# Varying a minibinder against RuvC

The target was the crossover junction endodeoxyribonuclease RuvC from Anaplasma phagocytophilum.

Target sequence: MLVFGLDPGLNYTGWAVVLKEPSGSLSLLDTGTICTTSCSDLNDKLFCIFSGLSAIIQKFSVSVASIENVFVNLNPKASMFLCYARAASLLACLSSNVKIFEYSPTKIKKCVFGNGRASKEQIAFVVRSSLGLSEDASFSSHASDAIAAALCHIFSSGNRYGI

Starting binder: SKEYDKLLKEANEALAKAVKQAKNKKALRFNLAFILGKRQGLIASEKYHMEFFDAMKKVVYSIDSKSPEEIYQEASKIINKYFELDKEEQLAKQ

Predicted starting complex, target first:
Amino acid sequence: MLVFGLDPGLNYTGWAVVLKEPSGSLSLLDTGTICTTSCSDLNDKLFCIFSGLSAIIQKFSVSVASIENVFVNLNPKASMFLCYARAASLLACLSSNVKIFEYSPTKIKKCVFGNGRASKEQIAFVVRSSLGLSEDASFSSHASDAIAAALCHIFSSGNRYGI
Amino acid sequence: SKEYDKLLKEANEALAKAVKQAKNKKALRFNLAFILGKRQGLIASEKYHMEFFDAMKKVVYSIDSKSPEEIYQEASKIINKYFELDKEEQLAKQ
């Protein structure tokens, strides 16, 4: 099972491609961040996100995506930009017939770390540990969040060690 | 009291199963990271919550240099310590 994890953001969109083999083994095939800070305006940023994610979907023949739910209630402008980036990401998935699954921030933390109040450092620690990566492995927080979203979908499809 | 004793017993049983079922060091690291998160969530004290995370992180980083039995004993000791400390702190707040 191949899962495309997404952490949308207008300036930084995190993405990850995680493979669950029939044996149950997990592999990180690739991860990265689409950076749009060099783009001149909103429309260019959104097209960059859409085009970048579409290329990754085609490269790995992705059929399933996992994305964090949006909860719009704090900073209206930041929430709006997040929704724009999220829409571009969803359109990249939909235009390529990718099935989309959504998870709350609390659900992702609970699935991956085992409780809903994990910090970004704690999530990054579990992500590195779970994939057998060295403690020197450096991810942006956006890449870590994208990996966590993918792992959440994988673990929601099956029993994680019966606890 | 009895509720804490039950939670502690369940935590150590889950840890023993996680260590026993790990077929290699990668699987052991994964199982311990999940047990860390799951059992950290049961600690109500913000202070002991973070101390538990730091202590268990050191255990996870030591996996390559220790036997599974040594890892079990160290992780169990940390679980026992911080569950007892959290219990004492919560009782003092009553």
């Amino acid at each position: 099972m191949l899962v495309f994890g997404l952490d949308p953001g207008l300036n930084y969109t995190g993405w990850a491609v995680v493979l669950k083999e029939p044996s149950g083994s997990l592999s990180l095939l690739d991860t990265g961040t689409i950076c749009t800070t060099s783009c001149s305006d909103l429309n260019d940023k959104l097209f960059c996100i859409f085009s970048g994610l579409s290329a990754i979907i085609q490269k790995f023949s992705v059929s399933v995506a996992s994305i964090e739910n949006v909860f719009v209630n704090l900073n209206p402008k930041a929430s709006m930009f997040l929704c724009y980036a999220r829409a571009a990401s969803l359109l990249a998935c939909l235009s390529s017939n990718v099935k989309i699954f959504e998870y709350s921030p609390t659900k992702i933390k609970k699935c991956v770390f085992g409780n809903g109040r994990a910090s970004k450092e704690q999530i990054a620690f579990v992500v590195r540990s779970s994939l057998g990566l060295s403690e020197d492995a450096s991810f942006s927080s956006h890449a870590s969040d994208a990996i966590a979203a993918a792992l959440c979908h994988i673990f929601s499809s099956g029993n994680r060690y019966g606890i | 009291s009895k509720e804490y004793d039950k939670l502690l017993k369940e935590a150590n049983e889950a840890l023993a199963k996680a260590v026993k079922q790990a077929k290699n060091k990668k699987a052991l690291r994964f199982n311990l990271a999940f047990i860390l998160g799951k059992r950290q969530g049961l600690i109500a004290s913000e202070k002991y919550h973070m101390e538990f995370f730091d202590a268990m992180k050191k255990v996870v980083y030591s996996i390559d240099s220790k036997s599974p039995e040594e890892i079990y004993q160290e992780a169990s000791k940390i679980i026992n310590k911080y569950f007892e400390l959290d219990k004492e702190e919560q009782l003092a707040k009553q």

Every structure and every shift in binding described here was computed, not measured.

## Mutant 1

In the binder's second helix, phenylalanine 30 was changed to serine and phenylalanine 34 to glutamate. Neither had assignable contacts, since the starting design could not be placed reliably. With both introduced, the predicted verdict was a large improvement, and this mutant became the incumbent.

Ser30 sat against target Ser130 and hydrogen-bonded to its backbone. Glu34 lay against target Phe155 and Tyr161 and formed a salt bridge with Arg160. Smaller polar side chains probably fitted here better than two rings, though neither change could be credited alone.

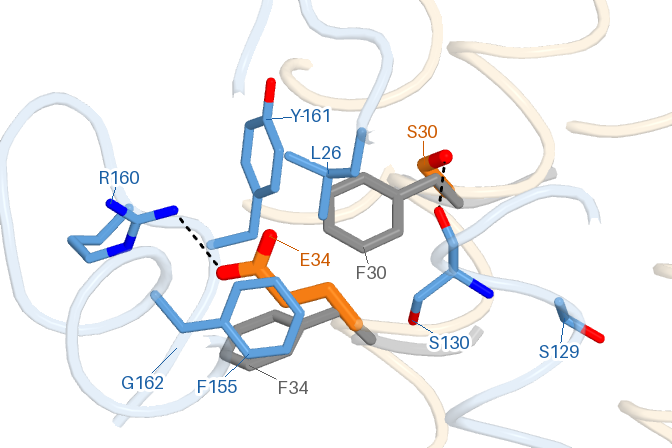
Phenylalanine 30 to serine and phenylalanine 34 to glutamate near target Ser130, Phe155, Arg160 and Tyr161, with the old binder overlaid on the new pose (old side chains gray, new orange, target blue). Throughout, dashed lines are the polar contacts of just the one model drawn; the description keeps to bonds found in a majority of the models.

## Mutant 2

In the third helix, histidine 49 went to isoleucine and tyrosine 61 to glutamate. His49 had touched target Arg117, while Tyr61 had met target Phe125 and hydrogen-bonded to Glu135. With these changes, the binder was expected to bind less tightly.

No dependable pose emerged. Repulsion from target Glu135 was conceivable, but could not be separated from the effect of replacing His49.

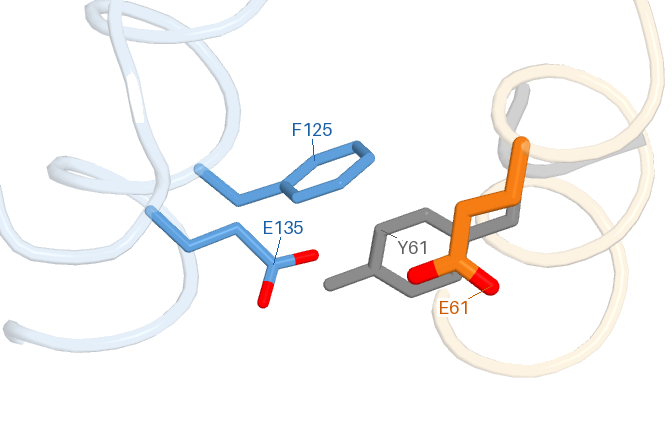
Tyrosine 61 to glutamate beside target Phe125 and Glu135.

## Mutant 3

Histidine 49 to asparagine was paired with lysine 57 to phenylalanine, replacing residues that rested on target Arg117 and Phe125, respectively. According to the prediction, this variant bound far worse than the incumbent. Its placement was uncertain, so contacts offered no explanation.

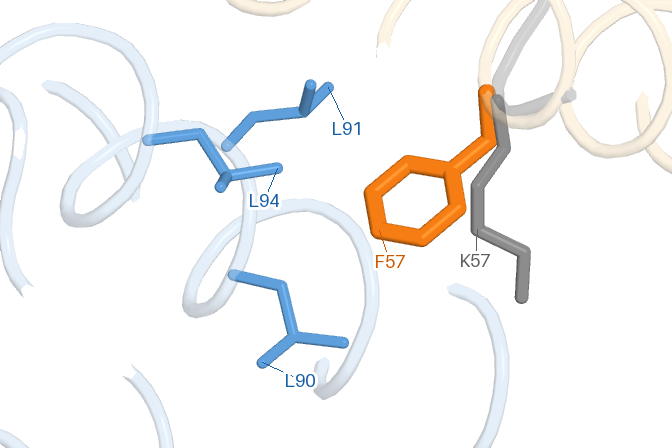
Lysine 57 to phenylalanine with target Leu90, Leu91 and Leu94, the old binder overlaid on the new pose.

## Mutant 4

Glutamate 34, the partner of target Phe155, Arg160 and Tyr161, went back to phenylalanine. Introduced alone, this was a predicted setback for binding. The complex lost its defined pose, perhaps because a rigid ring fitted poorly in this version of the binder.

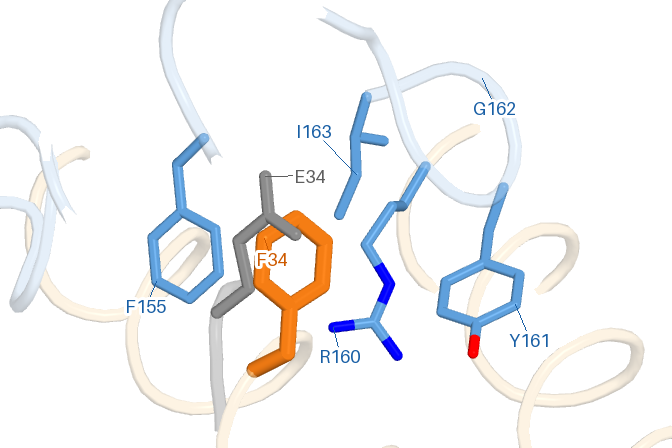
Glutamate 34 to phenylalanine near target Phe155, Arg160 and Tyr161.

## Mutant 5

The only change was histidine 49 to leucine, at the contact with target Arg117. The computed verdict was a large impairment of binding. With no trustworthy pose the cause stayed unclear, but this incumbent appeared sensitive at position 49.

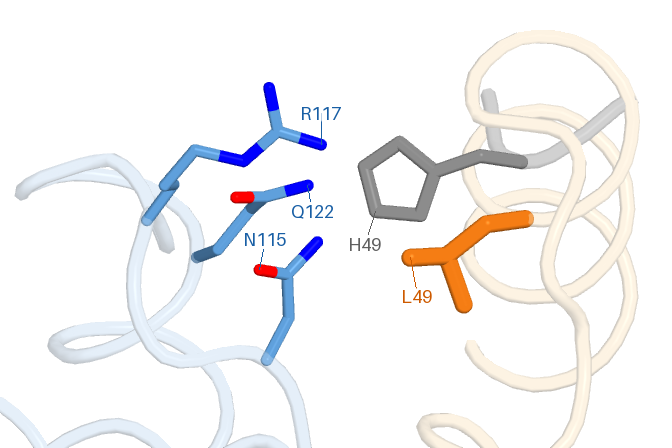
Histidine 49 to leucine near target Asn115, Arg117 and Gln122.

## Mutant 6

In the second helix, glycine 37 went to leucine and glycine 41 to histidine. Gly37 had shared a backbone hydrogen bond with target Gly114, and Gly41 had grazed target Gly114, Asn115 and Arg117. With this pair, the binder was expected to bind much less tightly.

It could no longer be positioned reliably. Glycine lets backbones approach closely, so the added side chains plausibly crowded out the target loop.

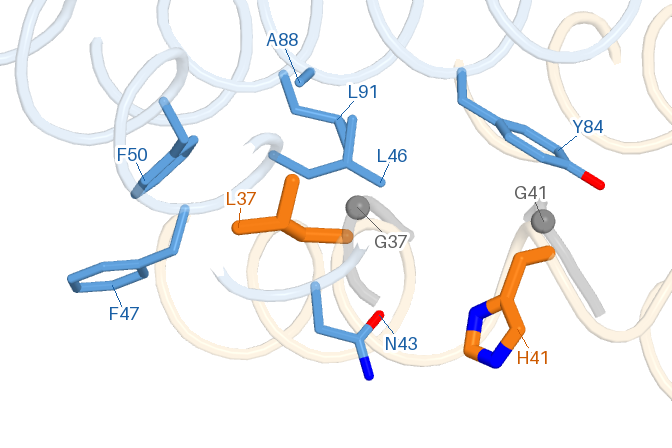
Glycine 37 to leucine and glycine 41 to histidine with target Phe47, Phe50 and Tyr84, the old binder overlaid on the new pose.

## Mutant 7

This mutant combined arginine 39 to leucine, glutamine 40 to serine, histidine 49 to leucine and tyrosine 61 to leucine. Arg39 had hydrogen-bonded to the target backbone at Tyr161 and Gly162, and Gln40 at Phe113. His49 had touched target Arg117, and Tyr61 target Phe125 and Glu135. According to the prediction, the variant bound better than the incumbent, and all four changes were carried forward.

Leu39 now met target Ile163, while Ser40 lay against target Phe113 and made a backbone hydrogen bond to Asn115. Leu49 only brushed target Asn115 and Arg117, and Leu61 kept the tyrosine's neighbors without its hydrogen bond. Binder Ala14 and Phe53 also reached target Ile163 and Phe113, respectively.

Added nonpolar packing may have outweighed the lost hydrogen bonds. Leu49, so damaging alone, was tolerated here, suggesting that its effect depended on the surrounding sequence.

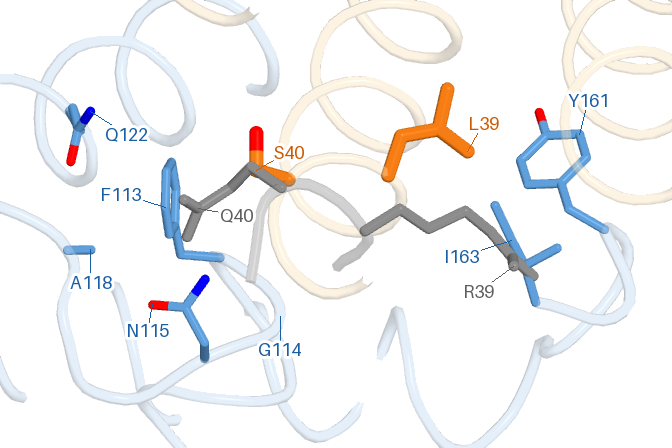
Glutamine 40 to serine and arginine 39 to leucine near target Phe113, Asn115, Tyr161 and Ile163.

## Mutant 8

Leucine 39, against target Ile163, and valine 60, against target Phe125, were both changed to phenylalanine. In this binder, the pair was a major setback for modelled binding. No convincing pose remained, possibly because at least one site lacked room for a ring.

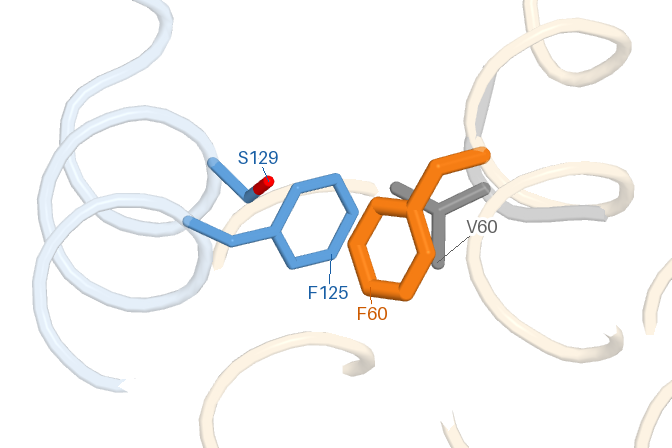
Valine 60 to phenylalanine near target Phe125 and Ser129.

## Mutant 9

The changes were glutamate 34 to phenylalanine, lysine 38 to arginine, leucine 49 to serine and leucine 61 to glutamate. On the target, position 34 had contacted Phe155, Arg160 and Tyr161; 38, Ile163; 49, Asn115 and Arg117 lightly; and 61, Phe125 and Glu135. The predicted verdict was essentially no change, so the incumbent stayed.

Phe34 lay among target Phe155, Arg160, Tyr161 and Ile163, and Arg38 hydrogen-bonded to the target backbone at Cys111 and Ile163. Ser49 skimmed target Asn115, while Glu61 still touched target Phe125 but brought a like charge near Glu135. The gains may have offset that repulsion and the lost salt bridge.

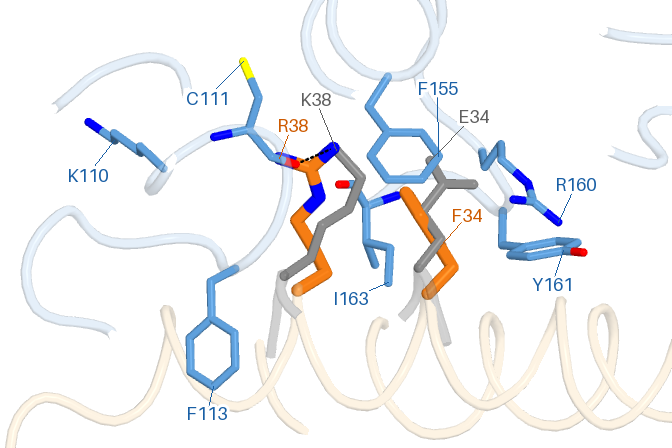
Glutamate 34 to phenylalanine and lysine 38 to arginine near target Cys111, Phe155, Arg160 and Ile163.

## Mutant 10

Arginine 29 went to histidine, alanine 33 to tyrosine, glutamate 46 to aspartate and phenylalanine 53 to serine. Arg29 had touched target Ser129, and Ala33 both that serine and Ser130. Glu46 had grazed target Arg117, and Phe53 had rested among target Phe113, Gln122 and Phe125. With these changes, much weaker binding was expected.

The pose became unreliable. Crowding at position 33 and lost aromatic packing at 53 were both plausible causes.

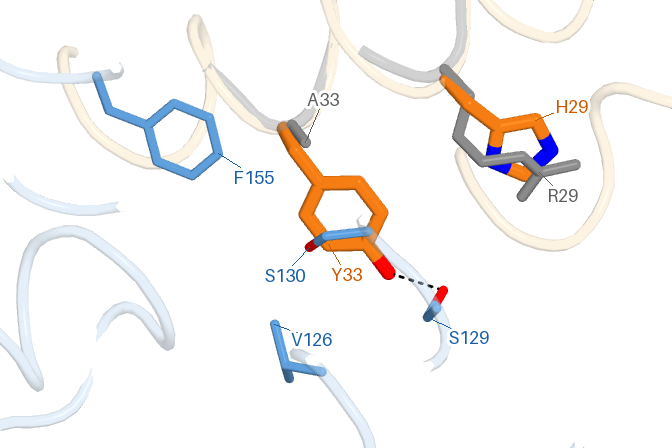
Alanine 33 to tyrosine and arginine 29 to histidine near target Ser129 and Ser130, the old binder overlaid on the new pose.

## Mutant 11

Glutamate 34 to leucine replaced the side chain that touched target Phe155 and Tyr161 and paired with Arg160. According to the prediction, this variant bound about as well as the incumbent, which was retained.

Leu34 contacted target Phe155 and Ile163. The salt bridge therefore seemed dispensable when other packing took its place.

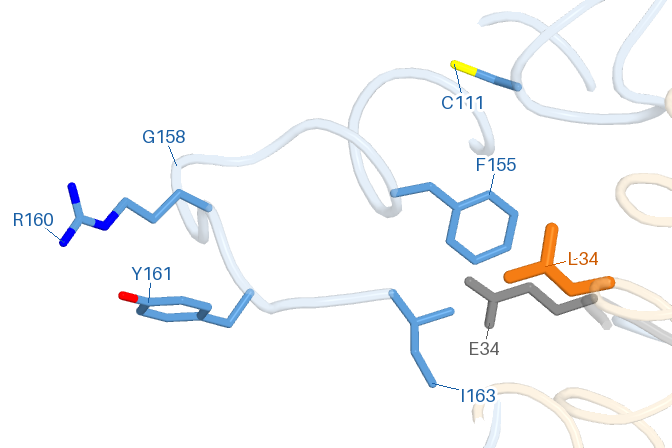
Glutamate 34 to leucine near target Phe155, Arg160 and Ile163.

## Mutant 12

This mutant carried alanine 33 to isoleucine, glutamate 34 to aspartate, serine 40 to valine and alanine 44 to aspartate. Ala33 had faced target Ser129 and Ser130; Glu34, target Phe155, Arg160 and Tyr161; and Ser40, target Phe113 and Asn115. Ala44, in a loop, had made a backbone hydrogen bond to target Arg117. Together, the changes were a severe predicted setback.

No credible pose was found. Isoleucine and valine branch close to the backbone and may have fitted these helical sites badly, though neither was tested alone.

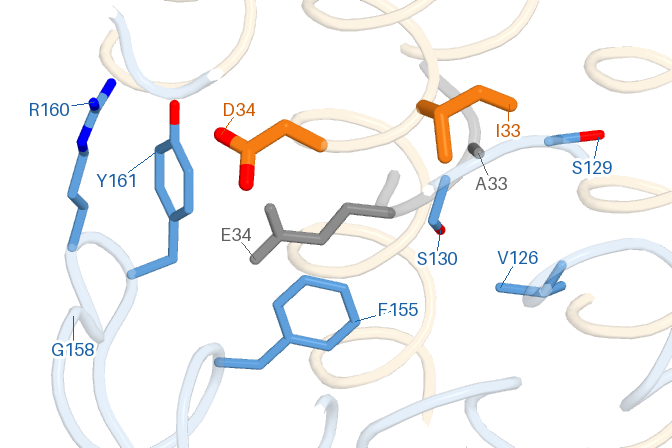
Alanine 33 to isoleucine and glutamate 34 to aspartate near target Ser129, Ser130, Phe155 and Arg160.

## Mutant 13

Lysine 57 went to valine and leucine 61 to tryptophan. Both had leaned on target Phe125, with Leu61 also reaching target Glu135. The computed verdict was a large impairment.

The binder's placement became uncertain. Shortening one side chain while enlarging its neighbor may have spoiled the fit around target Phe125.

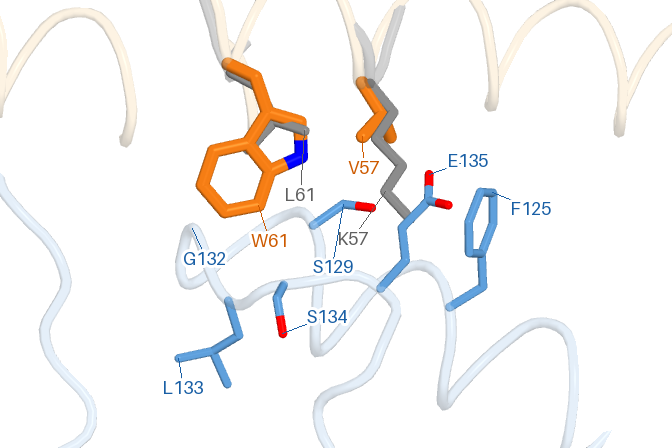
Leucine 61 to tryptophan and lysine 57 to valine near target Phe125 and Glu135, the old binder overlaid on the new pose.

## Mutant 14

In the third helix, methionine 50, which only brushed target Gln122, was changed to asparagine. With this change, the binder was expected to bind more tightly, and it became the incumbent.

Asn50 hydrogen-bonded to target Gln122, and binder Phe53 gained contact with target Val126, although Ser40 lost its bond to target Asn115. A short amide probably suited the glutamine better than a loosely touching methionine had.

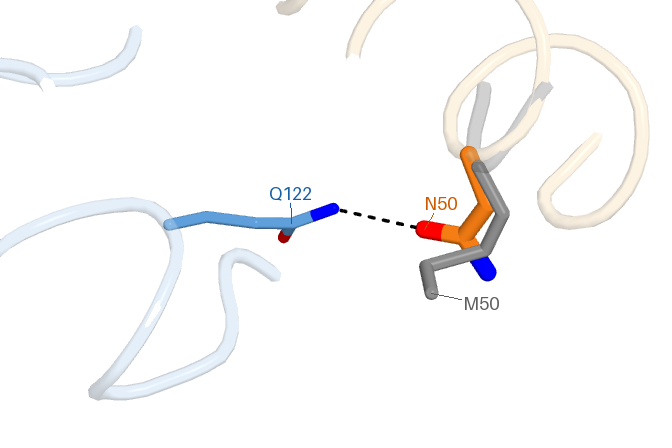
Methionine 50 to asparagine beside target Gln122.

## The best design and what the target favors

The best design overall was mutant 14: SKEYDKLLKEANEALAKAVKQAKNKKALRSNLAEILGKLSGLIASEKYLNEFFDAMKKVVLSIDSKSPEEIYQEASKIINKYFELDKEEQLAKQ

It differed from the start by Ser30, Glu34, Leu39, Ser40, Leu49, Asn50 and Leu61. Its predicted binding was far better, and its interface was modelled with moderate confidence.

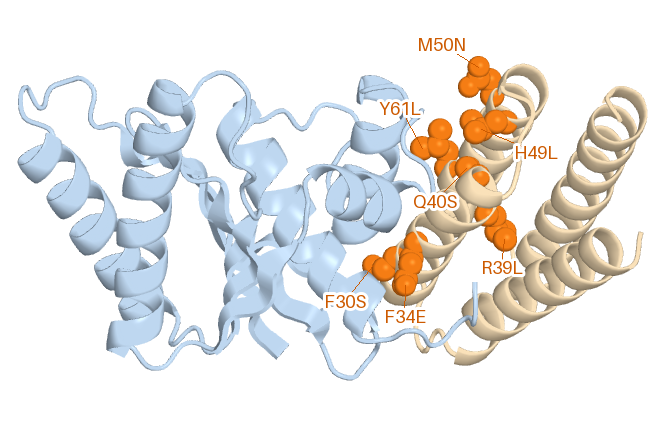
The whole final complex, with the target pale blue, the binder pale orange and side chains that differ from the start as orange spheres.

The predictions favored an interface carried mainly by the binder's second and third helices. On the second, they preferred small residues at close approaches: Ser30 and Ala33 by target Ser130, and Gly37, Ser40 and Gly41 along target Phe113 to Arg117. Leu39 supplied nonpolar contact with target Ile163. Position 34, against target Phe155, accepted glutamate or leucine, but phenylalanine only alongside other changes.

On the third helix, they favored aromatic Phe53 against target Phe113 and Phe125, a hydrogen-bonding Asn50 for target Gln122, and the aliphatic portions of Lys57, Val60 and Leu61 around target Phe125. They argued against combinations that added bulk at binder positions 33, 37, 41 or 60, or put tryptophan at 61, and against assuming that a change at 49 would behave alike in every background.